# A small binder on the helices and edge strand of RuvC

The surface at stake was a greasy groove with a charged rim. On the target, Ile129, Leu130, Leu155, Ala158 and Phe159 supplied most of the grease. The edge strands around Val18 to Leu20 and Glu26 to Val27 flanked it, the stretch from Met110 to Gly113 offered exposed backbone, and Glu163, Lys128 and Arg133 brought charge. The target was the bacterial crossover junction endodeoxyribonuclease RuvC, an enzyme that cuts Holliday junctions during DNA recombination.

Target sequence: MLILGIDPGTATTGYGLVRLNGKGNEVVTWGLIETAKEGLKENRLDFIYEETSKLILKHKPDIFVIERIFFSTNAKTVIAVGQAQGVLLLAASKAGVEVAEYAPGTIKKMITGSGRANKKEVQKHIRKILGNRVRSEMHKKTHFDNAADALAIALTHAFKITENNQTQIVKK

The binder was a 66-residue miniprotein that laid three strands across this groove. Phe46, in strand 3, sat deepest, against Val18, Leu20, Leu155, Ala158 and Phe159 of the target. Ile44 paired backbone to backbone with Val27, while the side chains of Asn34 and Arg38 hydrogen-bonded to the backbone of Met110 and Ile129.

Starting binder sequence: EEPFRISDEQFELVIDALKRGEAVFPADENGKVNALARGPDGRIYFFAFRASPRQRRRLEAAARAQ

The two are predicted to dock like this:
Amino acid sequence: MLILGIDPGTATTGYGLVRLNGKGNEVVTWGLIETAKEGLKENRLDFIYEETSKLILKHKPDIFVIERIFFSTNAKTVIAVGQAQGVLLLAASKAGVEVAEYAPGTIKKMITGSGRANKKEVQKHIRKILGNRVRSEMHKKTHFDNAADALAIALTHAFKITENNQTQIVKK
Amino acid sequence: EEPFRISDEQFELVIDALKRGEAVFPADENGKVNALARGPDGRIYFFAFRASPRQRRRLEAAARAQ
Repeated sequence: MLILGIDPGTATTGYGLVRLNGKGNEVVTWGLIETAKEGLKENRLDFIYEETSKLILKHKPDIFVIERIFFSTNAKTVIAVGQAQGVLLLAASKAGVEVAEYAPGTIKKMITGSGRANKKEVQKHIRKILGNRVRSEMHKKTHFDNAADALAIALTHAFKITENNQTQIVKK
Repeated sequence: EEPFRISDEQFELVIDALKRGEAVFPADENGKVNALARGPDGRIYFFAFRASPRQRRRLEAAARAQ
């Protein structure tokens, strides 16, 4: 099973790809979709759609996973993220890929052991594993954080499937 | 049929990665561990398993050794 997690941000969208199979459970790849173009939001959304569609076509994931949006702070940021997420969902729907969604607390618990962990703790756990390689220096820590968040989303689904399958087998 | 099991080879991979500071092993209140580890091949592996008391002690000791 191949799981694609995606985390839209205001300037970058992170993605993470994990494989759950009988030969081994591994992180396949991760990265960023960067909208380093100028200003028009419709052009940014179009680029996100096209690049997401390319990722789906290239990797052919069995499931597309997102984080549930919460209205917690900045309305303009939440709206921009919601618009990007709508575009991501459209790309998954047009490609016929199943979608799963997780609350932030579920992701935090699966990655750190605590649903009360903050986003920095989730990112710290993922960063410890990803190491130093990376990305362009021009993209700063915030871009790396988006990729780490996306990978955390994908891993949450992988751990949930493992948990559910093992429970179902026992009850049989 | 044991839910949440890990092979000895996979467990040693996690232990070795912990000693390099390249693994985490968050656990819930029931002793279920969600481990992430960078292997010697540079790939990132993940395992869900229920840690025995001995395995838990080894995980904690390896994490401190870094």

Nothing here was measured in a laboratory: the structures and the verdicts on each replacement were all computed. Each round was compared with the incumbent, the best design so far.

## The two ends of the chain

The first round tried p.Gln66Trp. When it was modeled, the complex with the target was about as stable as before, and the incumbent stayed. Gln66, at the binder's tail, had only grazed the target's Lys128, and Trp66 made no lasting contact. A large aromatic ring probably adds little where it has no surface to rest against.

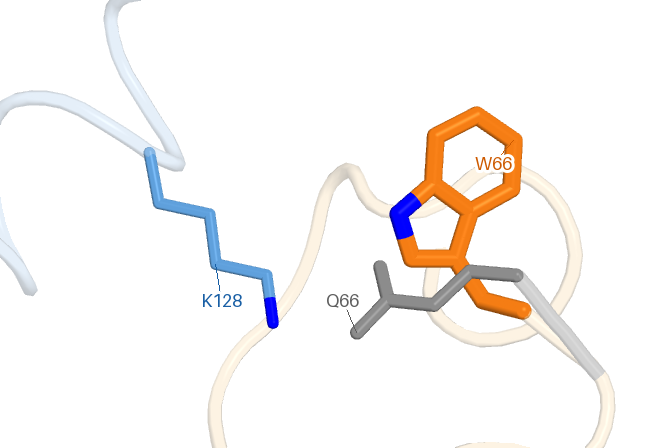
p.Gln66Trp, with the old side chain in gray, the new one in orange and the target's Lys128 in blue. Throughout, dashed lines are the polar contacts of just the one model drawn; a bond that most other predictions lack is treated as absent in the text.

The next round moved to the other end with p.Glu1Ile, which likely left complex formation about unaffected; the incumbent was kept. Neither Glu1 nor Ile1 held any steady contact with the target, so swapping charge for grease there presumably had little to act on.

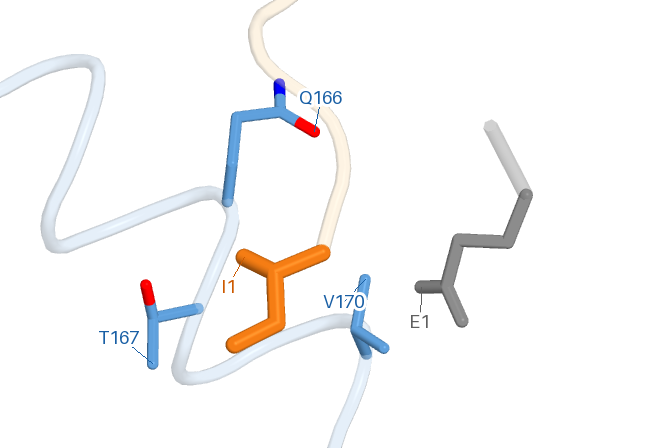
p.Glu1Ile, with the old binder laid onto the new pose and the target's Gln166, Thr167 and Val170 drawn.

## Strands 2 and 3 over the groove

p.Arg38Glu — predicted call: worse, so Arg38 remained. This strand 2 residue had bonded through its side chain to the backbone of Ile129, despite lying near the like-charged Arg133 of the target. Glu38 formed a salt bridge with Arg133 but lost the bond to Ile129, and contacts from the binder's Val24 and Ala48 to His125 and Thr162 also disappeared. The new charge pair apparently did not repay those losses.

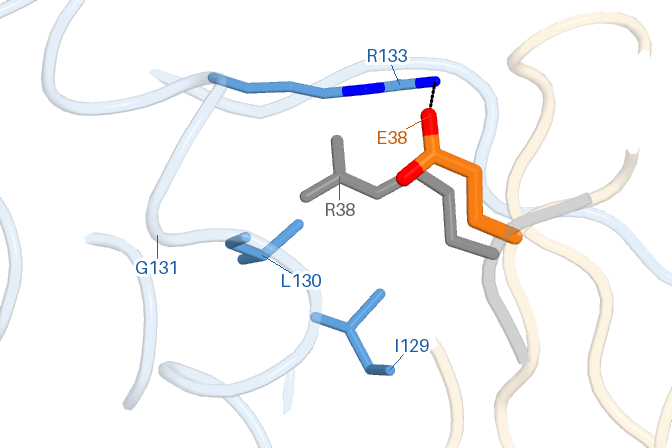
p.Arg38Glu, with the target's Ile129, Leu130, Gly131 and Arg133 drawn.

The p.Phe47Tyr variant was thought to leave this binder far less able to bind the target, and it was dropped. Phe47, in strand 3, had only brushed the target's Phe159, and with Tyr47 the model no longer settled on a trustworthy placement. The contacts do not explain so large a drop; the added polar hydroxyl may have disturbed the binder itself.

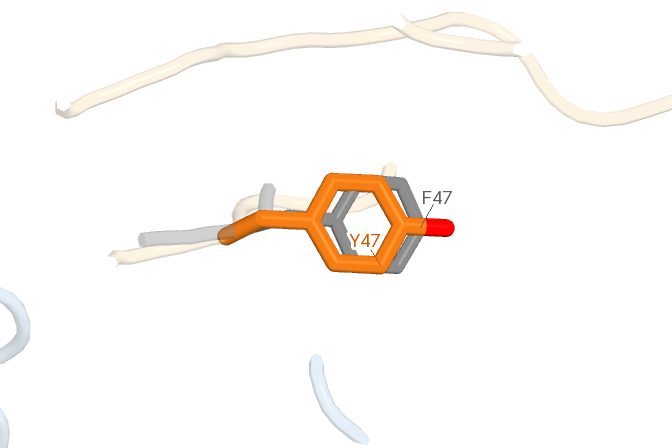
p.Phe47Tyr, with no target residue close enough to be drawn.

Next came a pair, p.Glu22Val + p.Phe46Leu. With it, the binder was predicted to hold the target less firmly, and the incumbent stood. Residue 22, in a loop, stayed at the fringe of Lys128 and Ile129 either way. Leu46 kept its backbone pairing with Asn25 and its contact with Leu155, Ala158 and Phe159, but lost Val18, Arg19, Leu20 and Glu26. The bond from Arg38 to Ile129 went too. A smaller side chain without a ring plausibly filled the groove less well, though the pair was not separated.

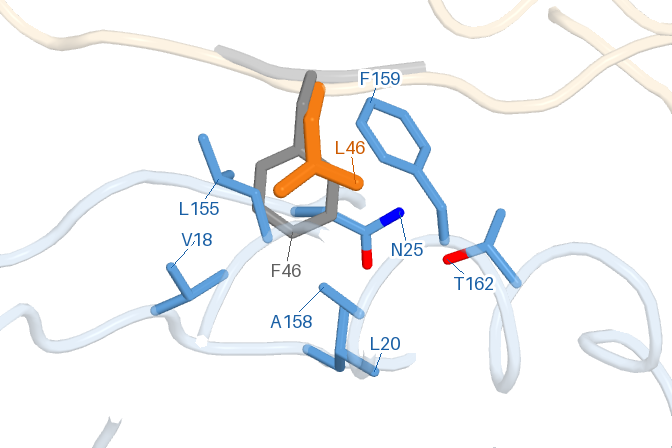
The Phe46Leu part of the pair, with the target's Val18, Leu20, Asn25, Leu155, Ala158, Phe159 and Thr162 drawn.

## Strand 1 beside Met110 to Gly113, and the middle of strand 3

When p.Pro26His was modeled, the complex with the target was stabilized, and His26 was carried forward. Pro26, in strand 1, had rested on Ile111 and Thr112. The side chain of His26 instead hydrogen-bonded to the backbone of Met110 while lying against Thr112 and Gly113. That bond, which proline's side chain cannot make, probably helped.

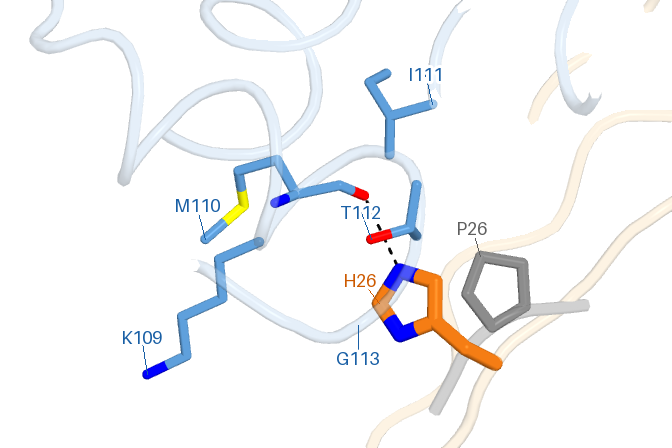
p.Pro26His, with the target's Lys109, Met110, Ile111, Thr112 and Gly113 drawn.

The same position was then tested from the new incumbent with p.His26Tyr, which likely disfavored complex formation; His26 stayed. Tyr26 still covered Thr112 and Gly113 but had lost the hydrogen bond to Met110. An aromatic ring alone, it seems, was not a full substitute.

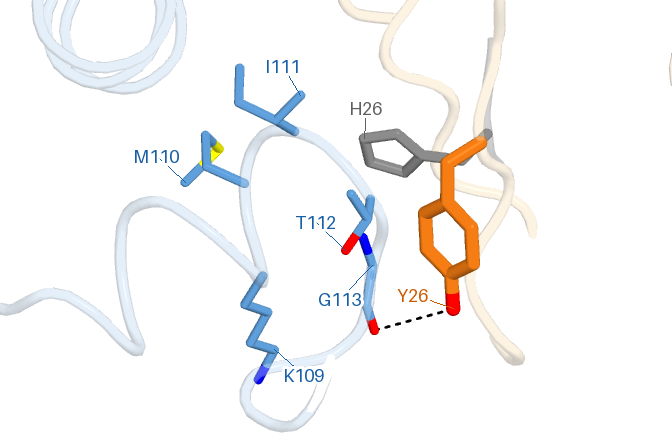
p.His26Tyr, with the target's Lys109, Met110, Ile111, Thr112 and Gly113 drawn.

p.Phe46His — predicted call: much worse, and Phe46 was retained. The phenylalanine had filled the groove between the edge strand and Leu155, Ala158 and Phe159. With His46 no reliable arrangement of the complex emerged. Histidine is smaller and more polar, which probably suits such greasy surroundings poorly.

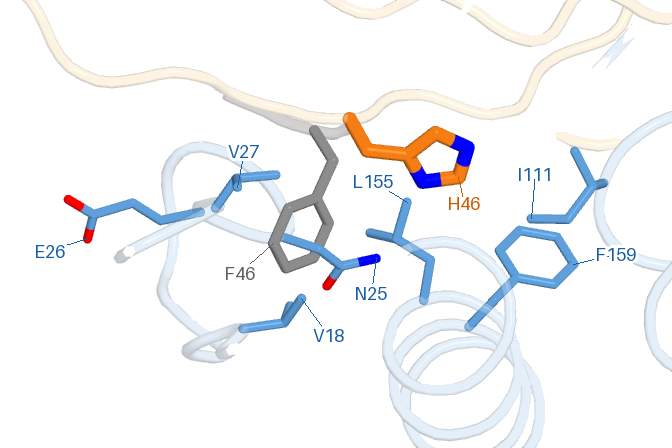
p.Phe46His, with the target's Val18, Asn25, Glu26, Val27, Ile111, Leu155 and Phe159 drawn.

The p.His26Leu variant was thought to leave this binder far less able to bind the target, so His26 stayed again. Leu26 touched Ile111 and Thr112, much as the original proline had, and made no hydrogen bond to Met110. Losing a polar partner for the exposed backbone likely cost more than the greasy contact returned.

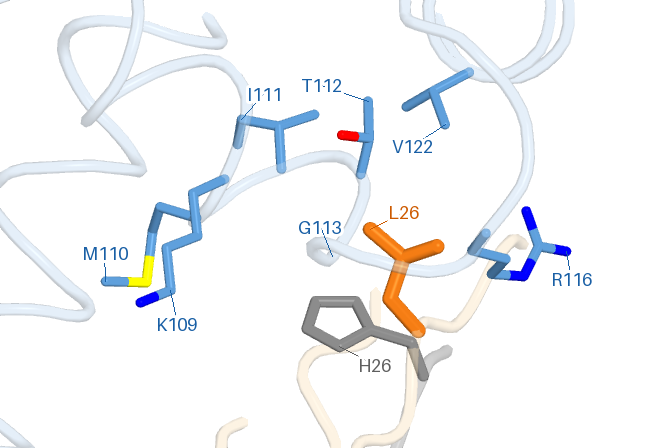
p.His26Leu, with the target's Lys109, Met110, Ile111, Thr112, Gly113, Arg116 and Val122 drawn.

## The far end of strand 3 and the center of strand 2

With p.Ala48Met, the binder was predicted to hold the target more firmly, and Met48 joined His26 in the incumbent. Ala48 had reached only Thr162. The longer, greasy methionine covered Phe159, Thr162 and Glu163, and His26 gained a second side-chain bond, to the backbone of Gly113. The extra nonpolar coverage is a reasonable explanation.

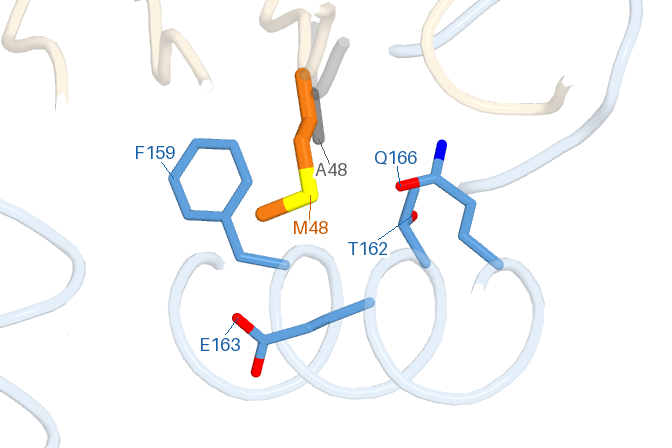
p.Ala48Met, with the target's Phe159, Thr162, Glu163 and Gln166 drawn.

When p.Leu36Phe was modeled, the complex with the target was strongly destabilized, and Leu36 was kept. Leu36 had lain against Ile129, Leu155 and Phe159; Phe36 kept all three and added Ile111. The contact list therefore gives no reason for the fall. The bulkier ring may simply have been too large for the space.

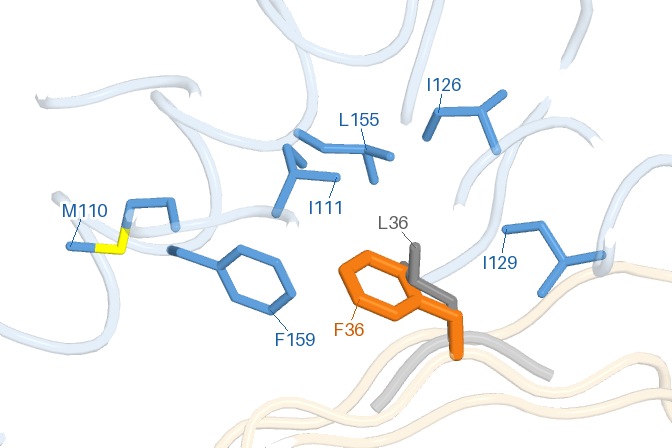
p.Leu36Phe, with the target's Met110, Ile111, Ile126, Ile129, Leu155 and Phe159 drawn.

## From the leading segment to the loop at 22

p.Pro3Arg likely left complex formation about unaffected, and the incumbent was unchanged. Pro3 had made a backbone hydrogen bond to Gln166 and rested on it, whereas Arg3 only skimmed Gln166 and Thr167. This outer contact presumably contributed little.

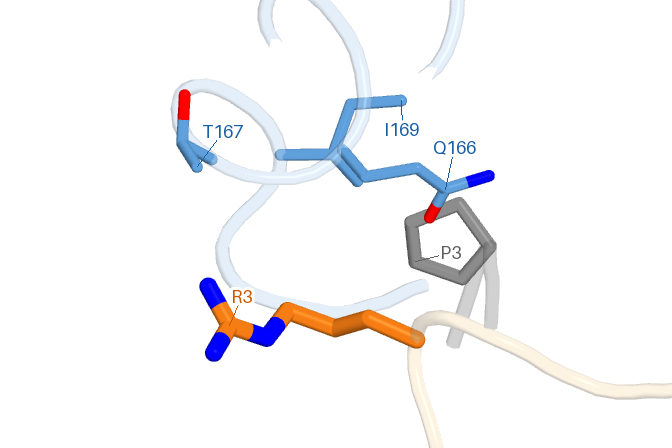
p.Pro3Arg, with the target's Gln166, Thr167 and Ile169 drawn.

p.Ala35Gln — predicted call: much worse, and Ala35 remained. In strand 2, both side chains came only marginally near Phe159, so the contacts leave the result unexplained. A larger, polar group may have upset the binder's own packing.

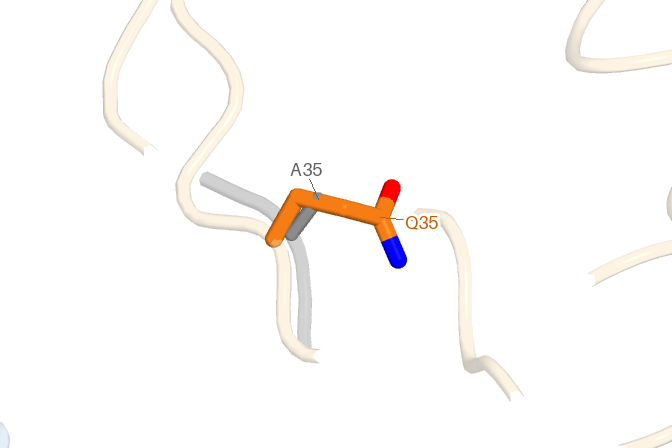
p.Ala35Gln, with no target residue close enough to be drawn.

The p.Glu22Met + p.Leu36Asn variant was thought to leave this binder far less able to bind the target, and neither change was kept. Glu22 had been peripheral, while Leu36 sat on Ile129, Leu155 and Phe159. The model gave no dependable pose for the pair. Polar Asn36 is a poor match for that greasy patch, but the two replacements were not tested apart.

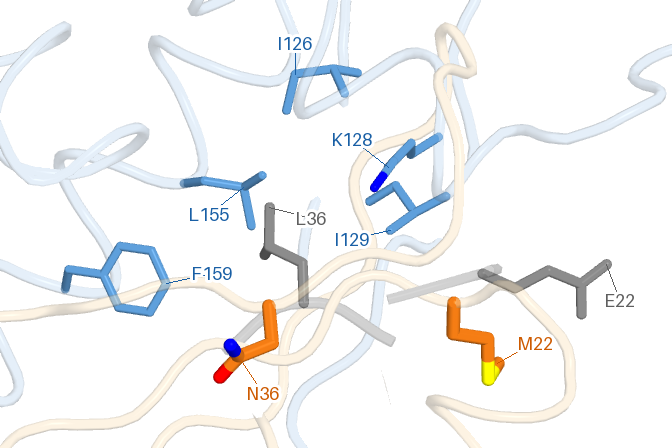
p.Glu22Met + p.Leu36Asn, laid onto the earlier design's pose, with the target's Ile126, Lys128, Ile129, Leu155 and Phe159 drawn.

With p.Asn34Gln, the binder was predicted to hold the target less firmly, and Asn34 stayed. Gln34 still lay against Phe159 but no longer bonded to the backbone of Met110. The two side chains carry the same polar group, so the extra length probably put it out of place.

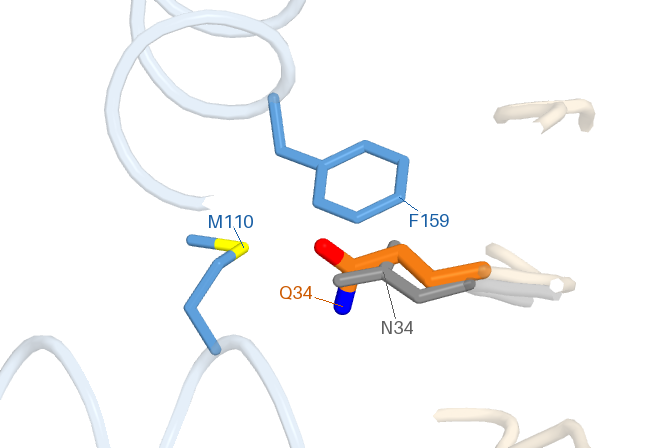
p.Asn34Gln, with the target's Met110 and Phe159 drawn.

When p.Glu22Ala was modeled, the complex with the target was about as stable as before, so Glu22 was retained. Both side chains stayed at the margin of Lys128 and Ile129. The negative charge of Glu22 apparently mattered little here.

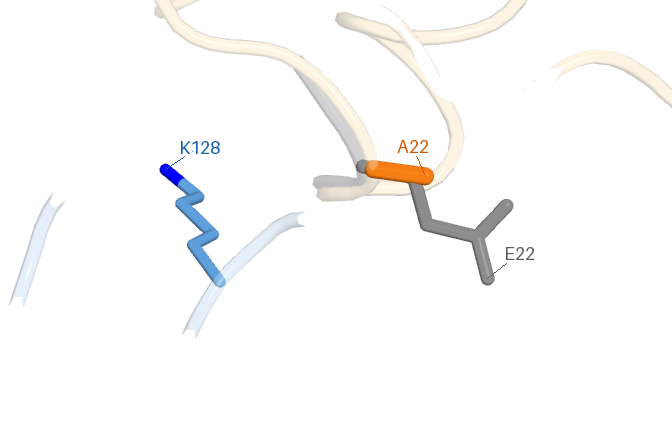
p.Glu22Ala, with the target's Lys128 drawn.

## Helix 1 and the end of strand 2

p.Gln10Arg + p.Gly39Ser likely favored complex formation, and both replacements entered the incumbent. Neither original residue had held a steady contact. Arg10, in helix 1, hydrogen-bonded through its side chain to the backbone of Lys23, while Ser39 still touched nothing lasting. Elsewhere, Phe4 gained a backbone bond to Gln166, and Arg43 a salt bridge with Glu26. The new polar links may account for the gain, but the pair was not split, so neither change can claim it.

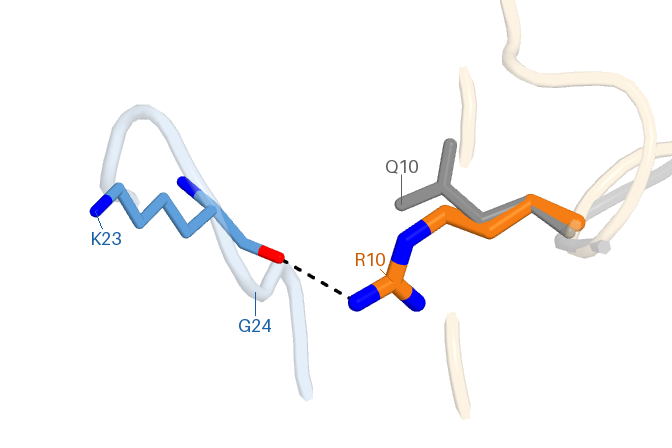
The Gln10Arg part of the pair, with the target's Lys23 and Gly24 drawn.

The best design overall was therefore the one carrying Arg10, His26, Ser39 and Met48, predicted to bind far better than the start.

Final binder sequence: EEPFRISDERFELVIDALKRGEAVFHADENGKVNALARSPDGRIYFFMFRASPRQRRRLEAAARAQ

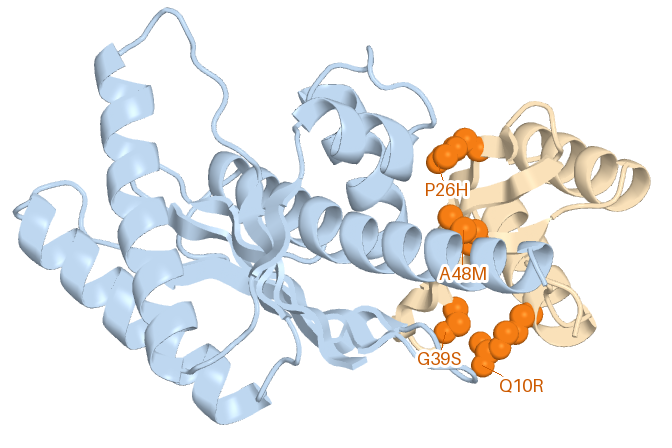
The whole final complex, with the target in pale blue, the binder in pale orange and the side chains that differ from the start as orange spheres.

## What this target wants from a binder

The predictions favored a greasy center with polar anchors around it. Position 46 called for a large aromatic: phenylalanine outranked histidine clearly, and leucine too, though only in a pair. Position 36 favored leucine over phenylalanine; asparagine also fared badly there, but only alongside another change. At 48, methionine's reach over Phe159 and Thr162 was preferred to alanine.

Around that center, the exposed backbone of the target wanted side chains that could hydrogen-bond to it: histidine at 26, asparagine at 34 and arginine at 38. Replacements that lost those bonds ranked lower, even when they kept or gained other contacts. Arginine at 10 may help near Lys23, but its effect was never isolated from serine at 39.

The predictions advised against altering Ala35 or Phe47 as tried here, although their few contacts with the target do not say why. Positions 1, 3 and 66 tolerated the single changes tested, as did 22 when changed to alanine, so they looked like poor places to seek large gains.